Biochemist: One phenylalanine sits at the heart of this site, with greasy side chains from the binder gathered around it. The target is the defective in cullin neddylation protein from Mucorales, perhaps a single domain of it, and the binder is a 72-residue minibinder.
Target sequence: MYRYTFNYVKNKDQKCMDTETAVILWTMLLGDRFPVVHEFASFIQEKAPVKVINRDQWNSFLDFVSTDLSSYDESSACKL
Starting binder: GPPPPGRFSPEEFEAAIARLERIVEELPDEESREFYRRQIRRVKRRGPARVSKAFVKFLINLALAVREAEAQ

Predicted complex (target, then binder):
């Protein structure tokens, strides 16, 4: 789902997604599950360091935000 | 054995992180430095097996873009 979304929203001429579009979709698709998404999206939107997001960046973002969840939360819970 | 496709060896990971840290500490904007320091801590906690090369390269490219804009 997430990875396939790139094909629907990318600029056909450049094979890239506008950064503004990426910020909206990151928040909508991932924001409720992964708090880091809001931090990253806000940084990208505010600083606007790049104008476009390529497929590798789009796919790597999901990998990054989703990998950390279960082991970190379990560890924190145990220490409370 | 060799690292899985798209994952770092330990040596590659250490070098990539060191490069990113050098770039980040040269950024003039404290908010940007703090953002990248948080991401670097997350990446280091995971280690070379649990973070993609593509994502670390993405962070490096973002940091370089900010530095280039401010070097103007």
């Amino acid at each position: 789902m997430y990875r396939y979304t790139f094909n629907y929203v990318k600029n056909k001429d450049q094979k890239c997604m506008d950064t503004e579009t990426a910020v909206i979709l990151w928040t909508m698709l991932l924001g409720d599950r992964f708090p880091v998404v809001h931090e990253f999206a806000s940084f990208i939107q505010e600083k606007a360091p790049v104008k476009v997001i390529n497929r590798d960046q789009w796919n790597s973002f999901l990998d990054f935000v989703s990998t950390d969840l279960s082991s970190y939360d379990e560890s924190s819970a145990c220490k409370l | 054995g060799p690292p899985p496709p798209g994952r770092f060896s330990p040596e590659e990971f250490e070098a990539a992180i060191a490069r990113l840290e050098r770039i980040v500490e040269e950024l003039p904007d404290e908010e940007s430095r703090e953002f990248y320091r948080r991401q670097i801590r997350r990446v280091k906690r995971r280690g070379p097996a649990r973070v993609s090369k593509a994502f670390v390269k993405f962070l490096i490219n973002l940091a370089l873009a900010v530095r280039e804009a401010e070097a103007q």
Which residue is that, and what surrounds it?

Structural biologist: It is the target's Phe40. In the starting model, the binder's Phe35 on helix 2 and Phe55, Phe58, Leu59 and Leu62 on helix 3 all pack on it. Charges frame this core: binder Arg38 and Arg42 pair with target Glu39, and binder Asp29 and Glu31 with target Lys47. Structures and outcomes alike are computed, not measured: each change in binding reflects how a structure prediction model rates that variant's interface.

Biochemist: Start with helix 2 and helix 3 together. Does R46I + L62I improve predicted complementarity at the interface?

Structural biologist: Yes, predicted binding improves, so both replacements enter the baseline. Arg46 had a salt bridge with target Asp68 and an H-bond to the backbone of Phe64. Ile46 gives those up but still packs on Phe64, Thr67 and Asp68. Ile62 keeps Leu62's contacts with Phe40, Ile44 and Val50. Perhaps an apolar side chain is cheaper to bury against Phe64 than a charged one.

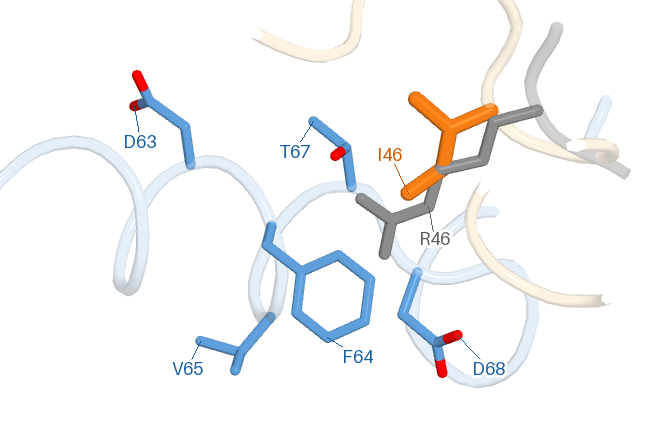
R46I beside target Phe64, Thr67 and Asp68, with the old side chain gray, the new one orange and the target blue. Throughout, dashed lines are the polar contacts of just the one model drawn; the text goes by what most predictions agree on, which may be fewer bonds.

Biochemist: Next in the panel is Q39E + I46M, both on helix 2. Is this mutant expected to stick better to the target?

Structural biologist: No, it is predicted to bind worse, and the baseline stands. Gln39 makes an H-bond to target Glu39, whereas a glutamate there sets like charges close together. Met46 still packs on Phe64 and Thr67 but loses Asp68. Repulsion at Glu39 is a likely contributor, though the two replacements can't be separated.

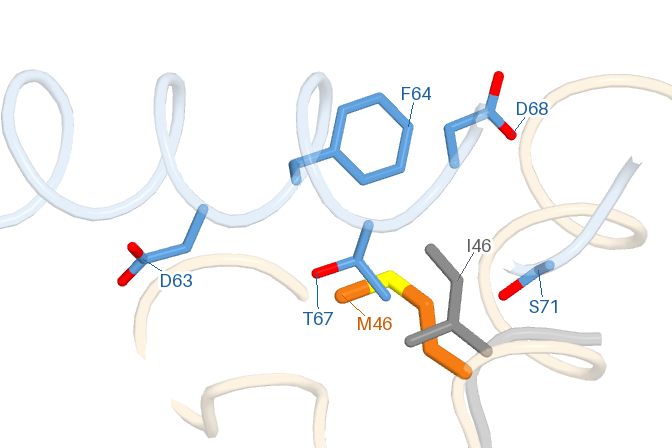
I46M beside target Phe64, Thr67 and Asp68.

Biochemist: How does S32Y + F35S + Q39M, again on helix 2, change predicted affinity?

Structural biologist: It probably lowers it, by a large margin. In the baseline, Ser32 packs on target Phe43, Phe35 on Glu39, Phe40 and Phe43, and Gln39 H-bonds to Glu39. The model can't place this mutant reliably, so there are no new contacts to compare. Swapping an aromatic ring for a small polar serine at 35 may well hurt, but nothing isolates it.

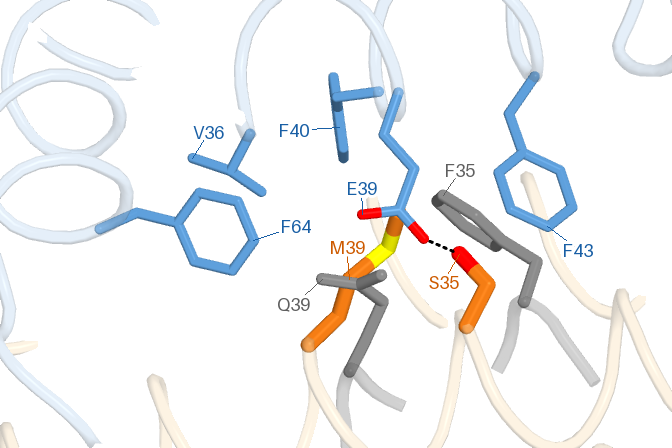
Q39M and F35S beside target Glu39, Phe40 and Phe43.

Biochemist: Does R7E + S32Y + F58Y, spanning a loop and both helices, improve predicted complementarity?

Structural biologist: No, predicted binding worsens greatly. Phe58 packs on target Trp26, Phe40, Ile53 and Gln57; Tyr58 keeps only Phe40 and Gln57. Tyr32 does reach Phe43 and Lys47, but Glu31 loses its salt bridge with Lys47 and Arg42 its own with Glu39. Residue 7 has no steady contact before or after. Tyrosine's added hydroxyl may fit poorly in the apolar pocket around 58.

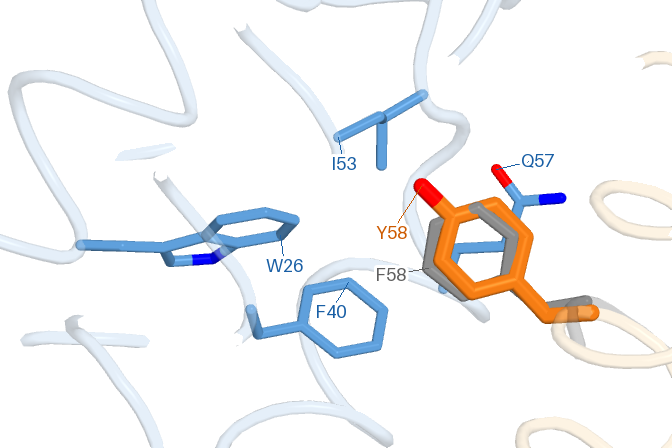
F58Y beside target Trp26, Phe40, Ile53 and Gln57.

Biochemist: Then F35L + I46R + F55Y. Should this one hold the target more tightly?

Structural biologist: No, it is predicted to bind far worse, with no trustworthy placement on the target. At stake are Phe35's packing on Phe40 and Phe43, Ile46's on Phe64, and that of Phe55, on helix 3, against Phe40, Ser60, Phe61 and Phe64. Leu35 lacks the aromatic ring and Tyr55 adds a polar group, either of which could weaken the core.

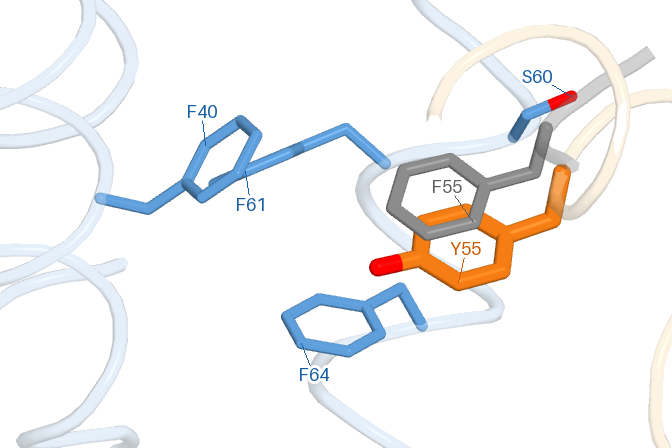
F55Y beside target Phe40, Ser60, Phe61 and Phe64.

Biochemist: How does E31W + F55S + F58V change predicted affinity?

Structural biologist: It probably lowers it a great deal, again without a reliable pose. Glu31 on helix 2 pairs with target Lys47, and tryptophan can't replace that charge. On helix 3, serine and valine are both smaller than the phenylalanines they replace, which probably leaves Phe40 less well covered. Which replacement costs most is unknown.

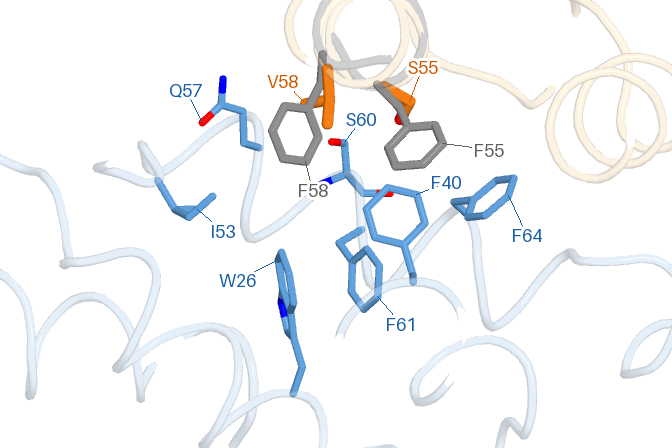
F55S and F58V laid onto the baseline's pose, beside target Trp26, Phe40, Phe61 and Phe64.

Biochemist: Does R45L + R50Y + A65W improve predicted complementarity?

Structural biologist: No, predicted binding worsens greatly. On helix 2, Arg45's salt bridge with target Asp68 gives way to Leu45 packing on Leu69. In the loop, Arg50 packs on Thr67, while Tyr50 only grazes Tyr72. Trp65 on helix 3 keeps Pro49 and adds Val50, yet Arg42 loses its salt bridge with Glu39. The lost charge pairing is a plausible reason.

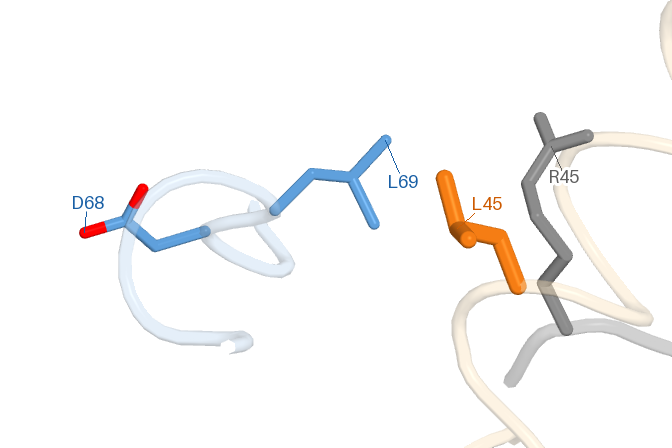
R45L beside target Asp68 and Leu69.

Biochemist: Now F35L + R38A + F55Y. Is the binder predicted to grip the target better?

Structural biologist: No, much worse, and the pose is too uncertain to read. Arg38 on helix 2 packs on target Glu39 and forms a salt bridge with it; alanine can do neither as well, being short and uncharged. F35L and F55Y alter the Phe40 core at the same time, so the blame can't be divided.

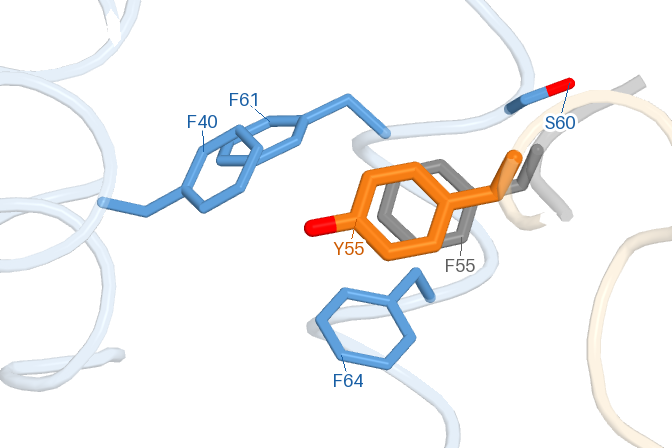
F55Y beside target Phe40, Ser60, Phe61 and Phe64.

Biochemist: How does S32V + Q39E + R42A, all on helix 2, shift predicted affinity?

Structural biologist: It probably lowers it sharply, and no dependable pose emerges. Arg42 packs on target Val36 and Phe64 and has salt bridges with Glu39 and Asp68. Alanine removes that positive charge while Glu39 on the binder adds a negative one, a poor match for the target's acidic Glu39. The share due to S32V is unclear.

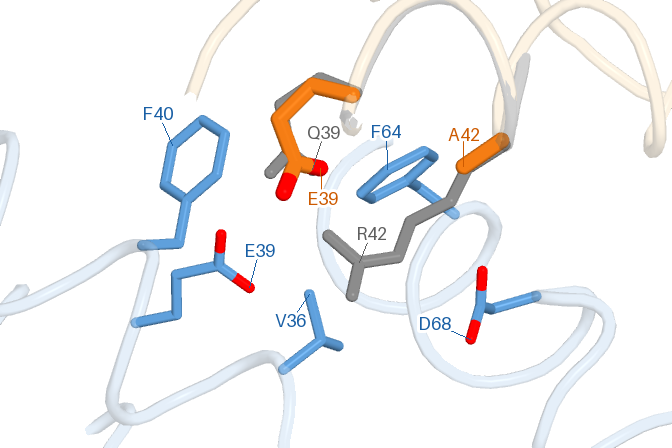
R42A and Q39E laid onto the baseline's pose, beside target Val36, Glu39, Phe64 and Asp68.

Biochemist: Does F35K + Y36V + A65L improve predicted complementarity?

Structural biologist: No, predicted binding worsens greatly, once more without a clear placement. Phe35 and Tyr36 both pack on target Phe43, and Phe35 on Phe40 too. Lysine brings a charge into that aromatic patch, which is likely unfavorable. Ala65 on helix 3 sits against Pro49, and the effect of leucine there can't be told apart.

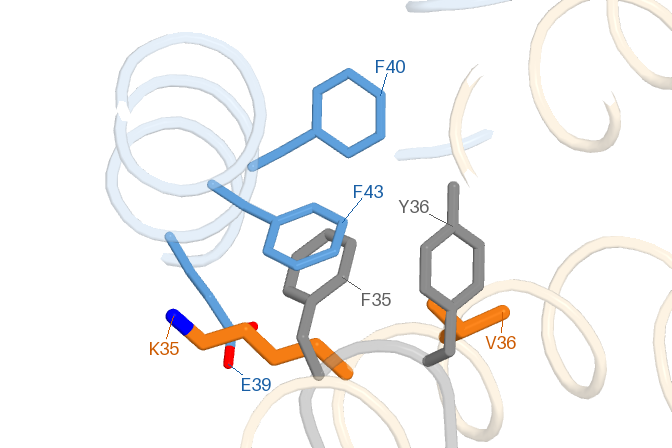
F35K and Y36V beside target Glu39, Phe40 and Phe43.

Biochemist: Next, S32I + Q39S + V66Y. Does this mutant look stickier?

Structural biologist: No, it is predicted to bind far worse, and the whole binder shifts. Ile32 still packs on target Phe43, but Ser39 trades the H-bond to Glu39 for packing on Phe64. On helix 3, Val66 leaves Phe43 and Ala48, and Tyr66 packs on Lys47 instead. Asp29 and Glu31 lose their salt bridges with that lysine, a probable part of the cost.

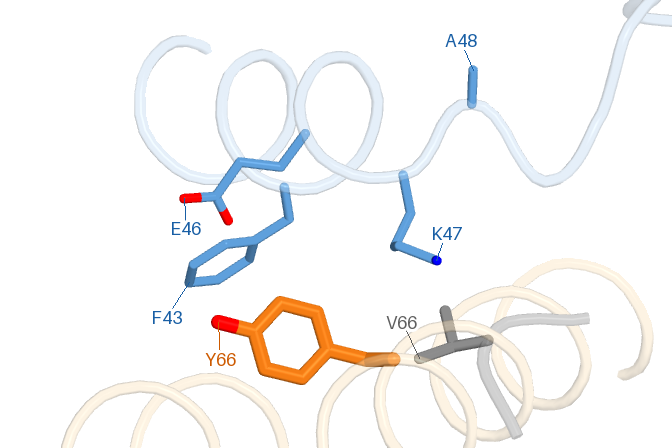
V66Y beside target Phe43, Lys47 and Ala48.

Biochemist: How does R38M + R50H change predicted affinity?

Structural biologist: It probably lowers it strongly. Arg38's packing and salt bridge with target Glu39 shrink to a marginal touch by Met38. His50 gives up Arg50's packing on Thr67. Arg42 also loses its salt bridge with Glu39, despite new contacts with Thr67 and Leu69. Methionine is uncharged, so it can't answer Glu39 as arginine does.

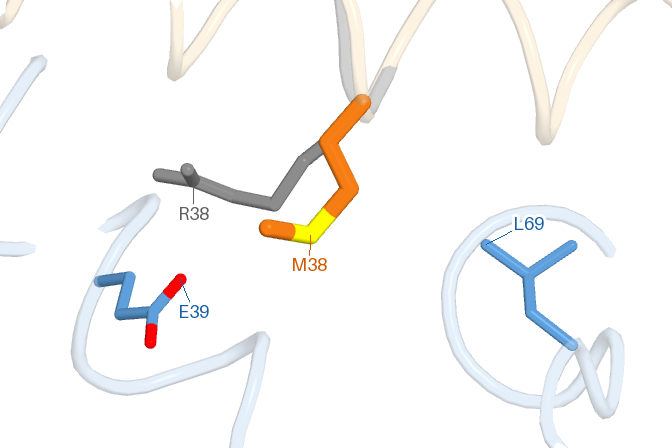
R38M beside target Glu39 and Leu69, with the old binder laid onto the new pose.

Biochemist: Does D29S + I46L + L59W improve predicted complementarity?

Structural biologist: No, predicted binding worsens greatly, and the model settles on no firm pose. Asp29, in the loop before helix 2, pairs with target Lys47, and serine has no charge to do so. Ile46 packs on Phe64, Thr67 and Asp68, and Leu59 on Phe40. Tryptophan may be too bulky at 59, but the three effects are entangled.

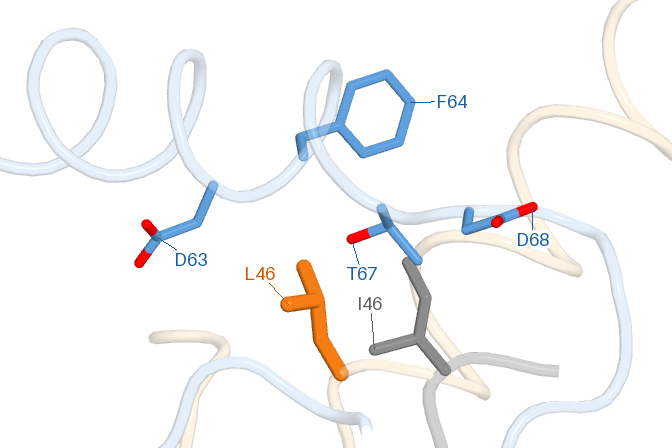
I46L beside target Phe64, Thr67 and Asp68.

Biochemist: And R38E + V43E + F55Y: a better hold on the target, or not?

Structural biologist: Not by prediction; binding becomes much worse and the pose is unreliable. Glu38 would replace a partner of target Glu39 with a like charge. Val43 packs on Phe64, an apolar contact to which glutamate is poorly suited. F55Y touches the core as well, so no single replacement can be held responsible.

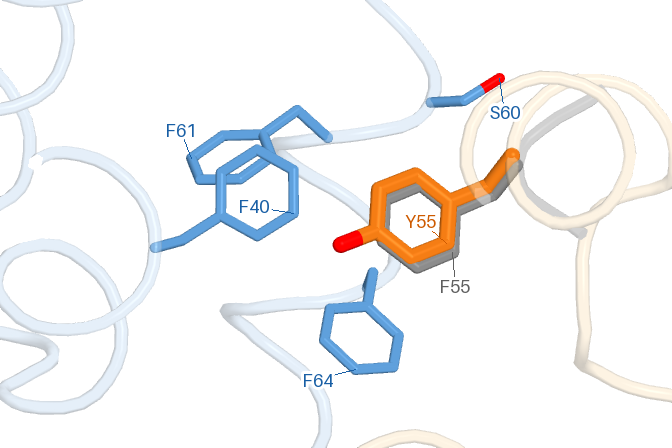
F55Y beside target Phe40, Ser60, Phe61 and Phe64.

Biochemist: How does S32A + K44R + N61D change predicted affinity?

Structural biologist: It probably raises it, and all three replacements join the baseline. Ala32 packs on target Phe43 just as Ser32 did, while residues 44 on helix 2 and 61 on helix 3 have no steady contact before or after. Val43 even loses Phe64, and Val66 loses Phe43. The contacts don't explain the gain.

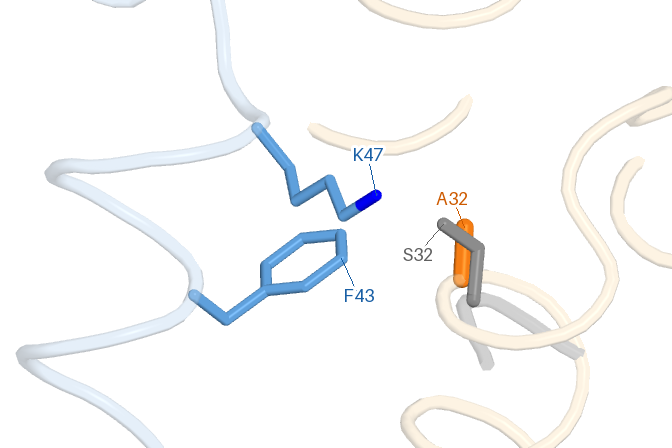
S32A beside target Phe43 and Lys47.

Biochemist: Does I23V + P28E + P48A improve predicted complementarity?

Structural biologist: Yes, predicted binding improves, and these three are carried forward too. None of them, on helix 1 or in the two loops, steadily touches the target in either form. The one recorded gain is Asp29 packing on target Lys47 beside its salt bridge. That is too little to say which replacement helps, or why.

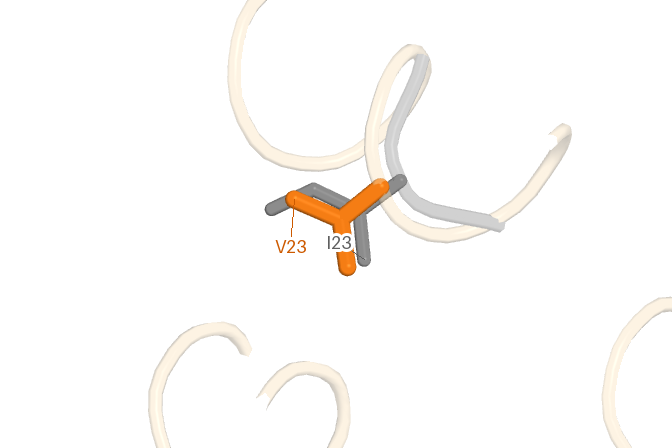
I23V on helix 1, with no target residue close enough to be drawn.

Biochemist: Then I46R + D61L, which puts arginine back at 46. Would it bind more tightly?

Structural biologist: No, it is predicted to bind worse, so Ile46 and Asp61 stay. Arg46 regains an H-bond to the backbone of target Phe64, adds one to that of Thr67, and packs on Leu69. Leu61 just brushes Gln57, and Arg50 loses Thr67. Burying a charge may again cost more than the H-bonds return, though D61L could contribute.

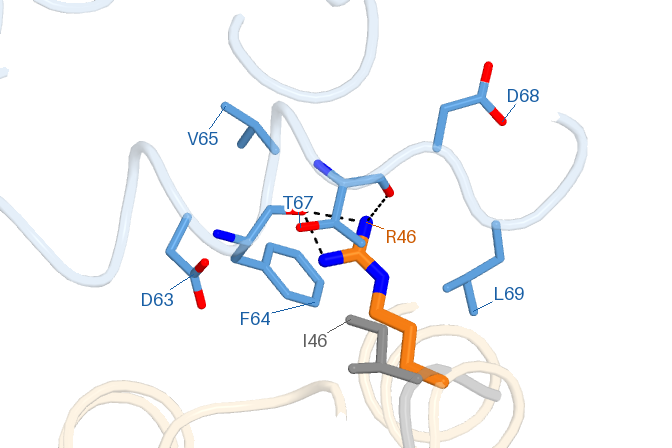
I46R beside target Phe64, Thr67, Asp68 and Leu69.

Biochemist: How does F58Q + A69R, on helix 3, alter predicted affinity?

Structural biologist: It probably lowers it. Gln58 packs only on target Gln57, losing Trp26, Phe40 and Ile53, and Ile62 lets go of Phe40. Arg69 does pack on Pro49, where Ala69 had little contact. A polar side chain is a weak substitute for an aromatic one in this pocket, which probably outweighs the gain at 69.

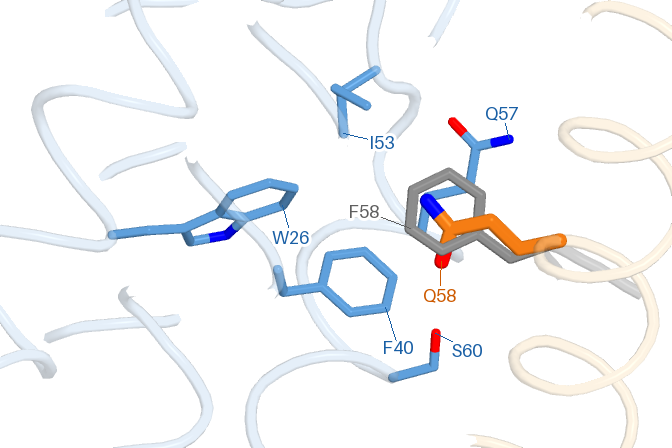
F58Q beside target Trp26, Phe40, Ile53 and Gln57.

Biochemist: Does F55M + A65M improve predicted complementarity?

Structural biologist: No, predicted binding worsens greatly. Met55 holds on to target Phe64 but loses Phe40, Ser60 and Phe61. Met65 swaps Pro49 for Val50. The salt bridges from Arg42 to Glu39 and Arg45 to Asp68 vanish as well. Methionine is apolar but has no ring, so it may cover the aromatic core less fully.

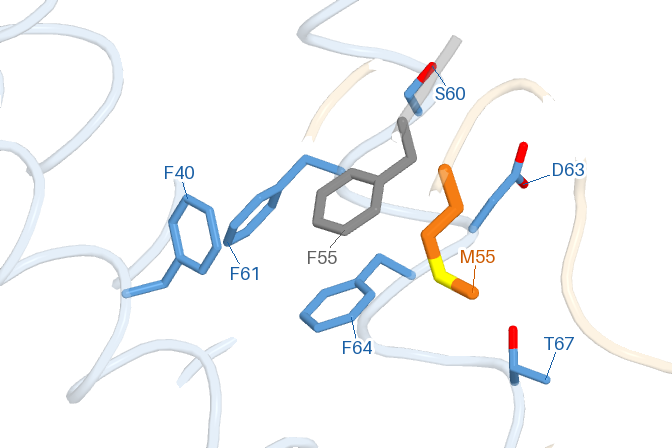
F55M beside target Phe40, Ser60, Phe61 and Phe64.

Biochemist: Which design stands as the overall best?

Structural biologist: The baseline carrying R46I, L62I, S32A, K44R, N61D, I23V, P28E and P48A. It is predicted to bind far better than the start; whether it really binds is unknown.
Final binder: GPPPPGRFSPEEFEAAIARLERVVEELEDEEAREFYRRQIRRVRRIGAARVSKAFVKFLIDIALAVREAEAQ

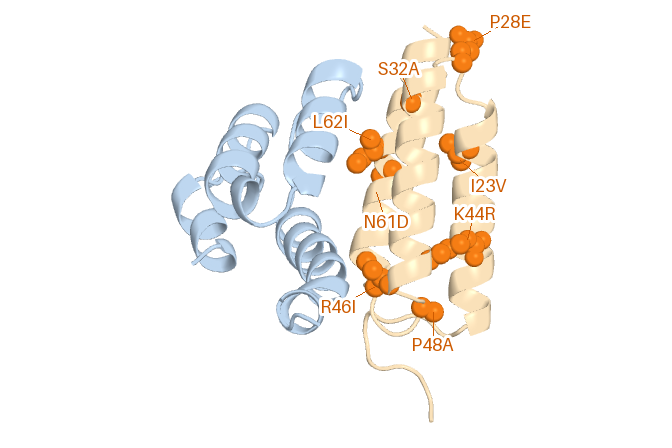
The whole final complex, target pale blue and binder pale orange, with side chains that differ from the start as orange spheres.

Biochemist: So what does this target want from a binder?

Structural biologist: The predictions favor an aromatic core: phenylalanine at 35, 55 and 58 around target Phe40, with Leu59 and Ile62 beside it. Every mutant that changes one of those phenylalanines does worse, tyrosine versions included, though always with other replacements alongside. At 46, isoleucine is favored over arginine in both directions, and the mutants with methionine or leucine fare worse too.

Around that core, charge should complement the target. Arginine at 38 and 42 suits Glu39, Arg45 suits Asp68, and acids at 29 and 31 suit Lys47. Gln39 seems better left neutral, since glutamate there faces the target's own Glu39. Small side chains look safest at 32 and 65: alanine is kept at both, and the mutants with bulkier ones all lose ground.

What to avoid, then, is polar or charged groups in the phenylalanine core, acids facing Glu39, and loss of the basic residues that meet it. Those lessons rest on combined replacements, so each remains a tendency. The gains that came with changes at 23, 28, 44, 48 and 61, away from the target, are a reminder that contacts don't explain everything.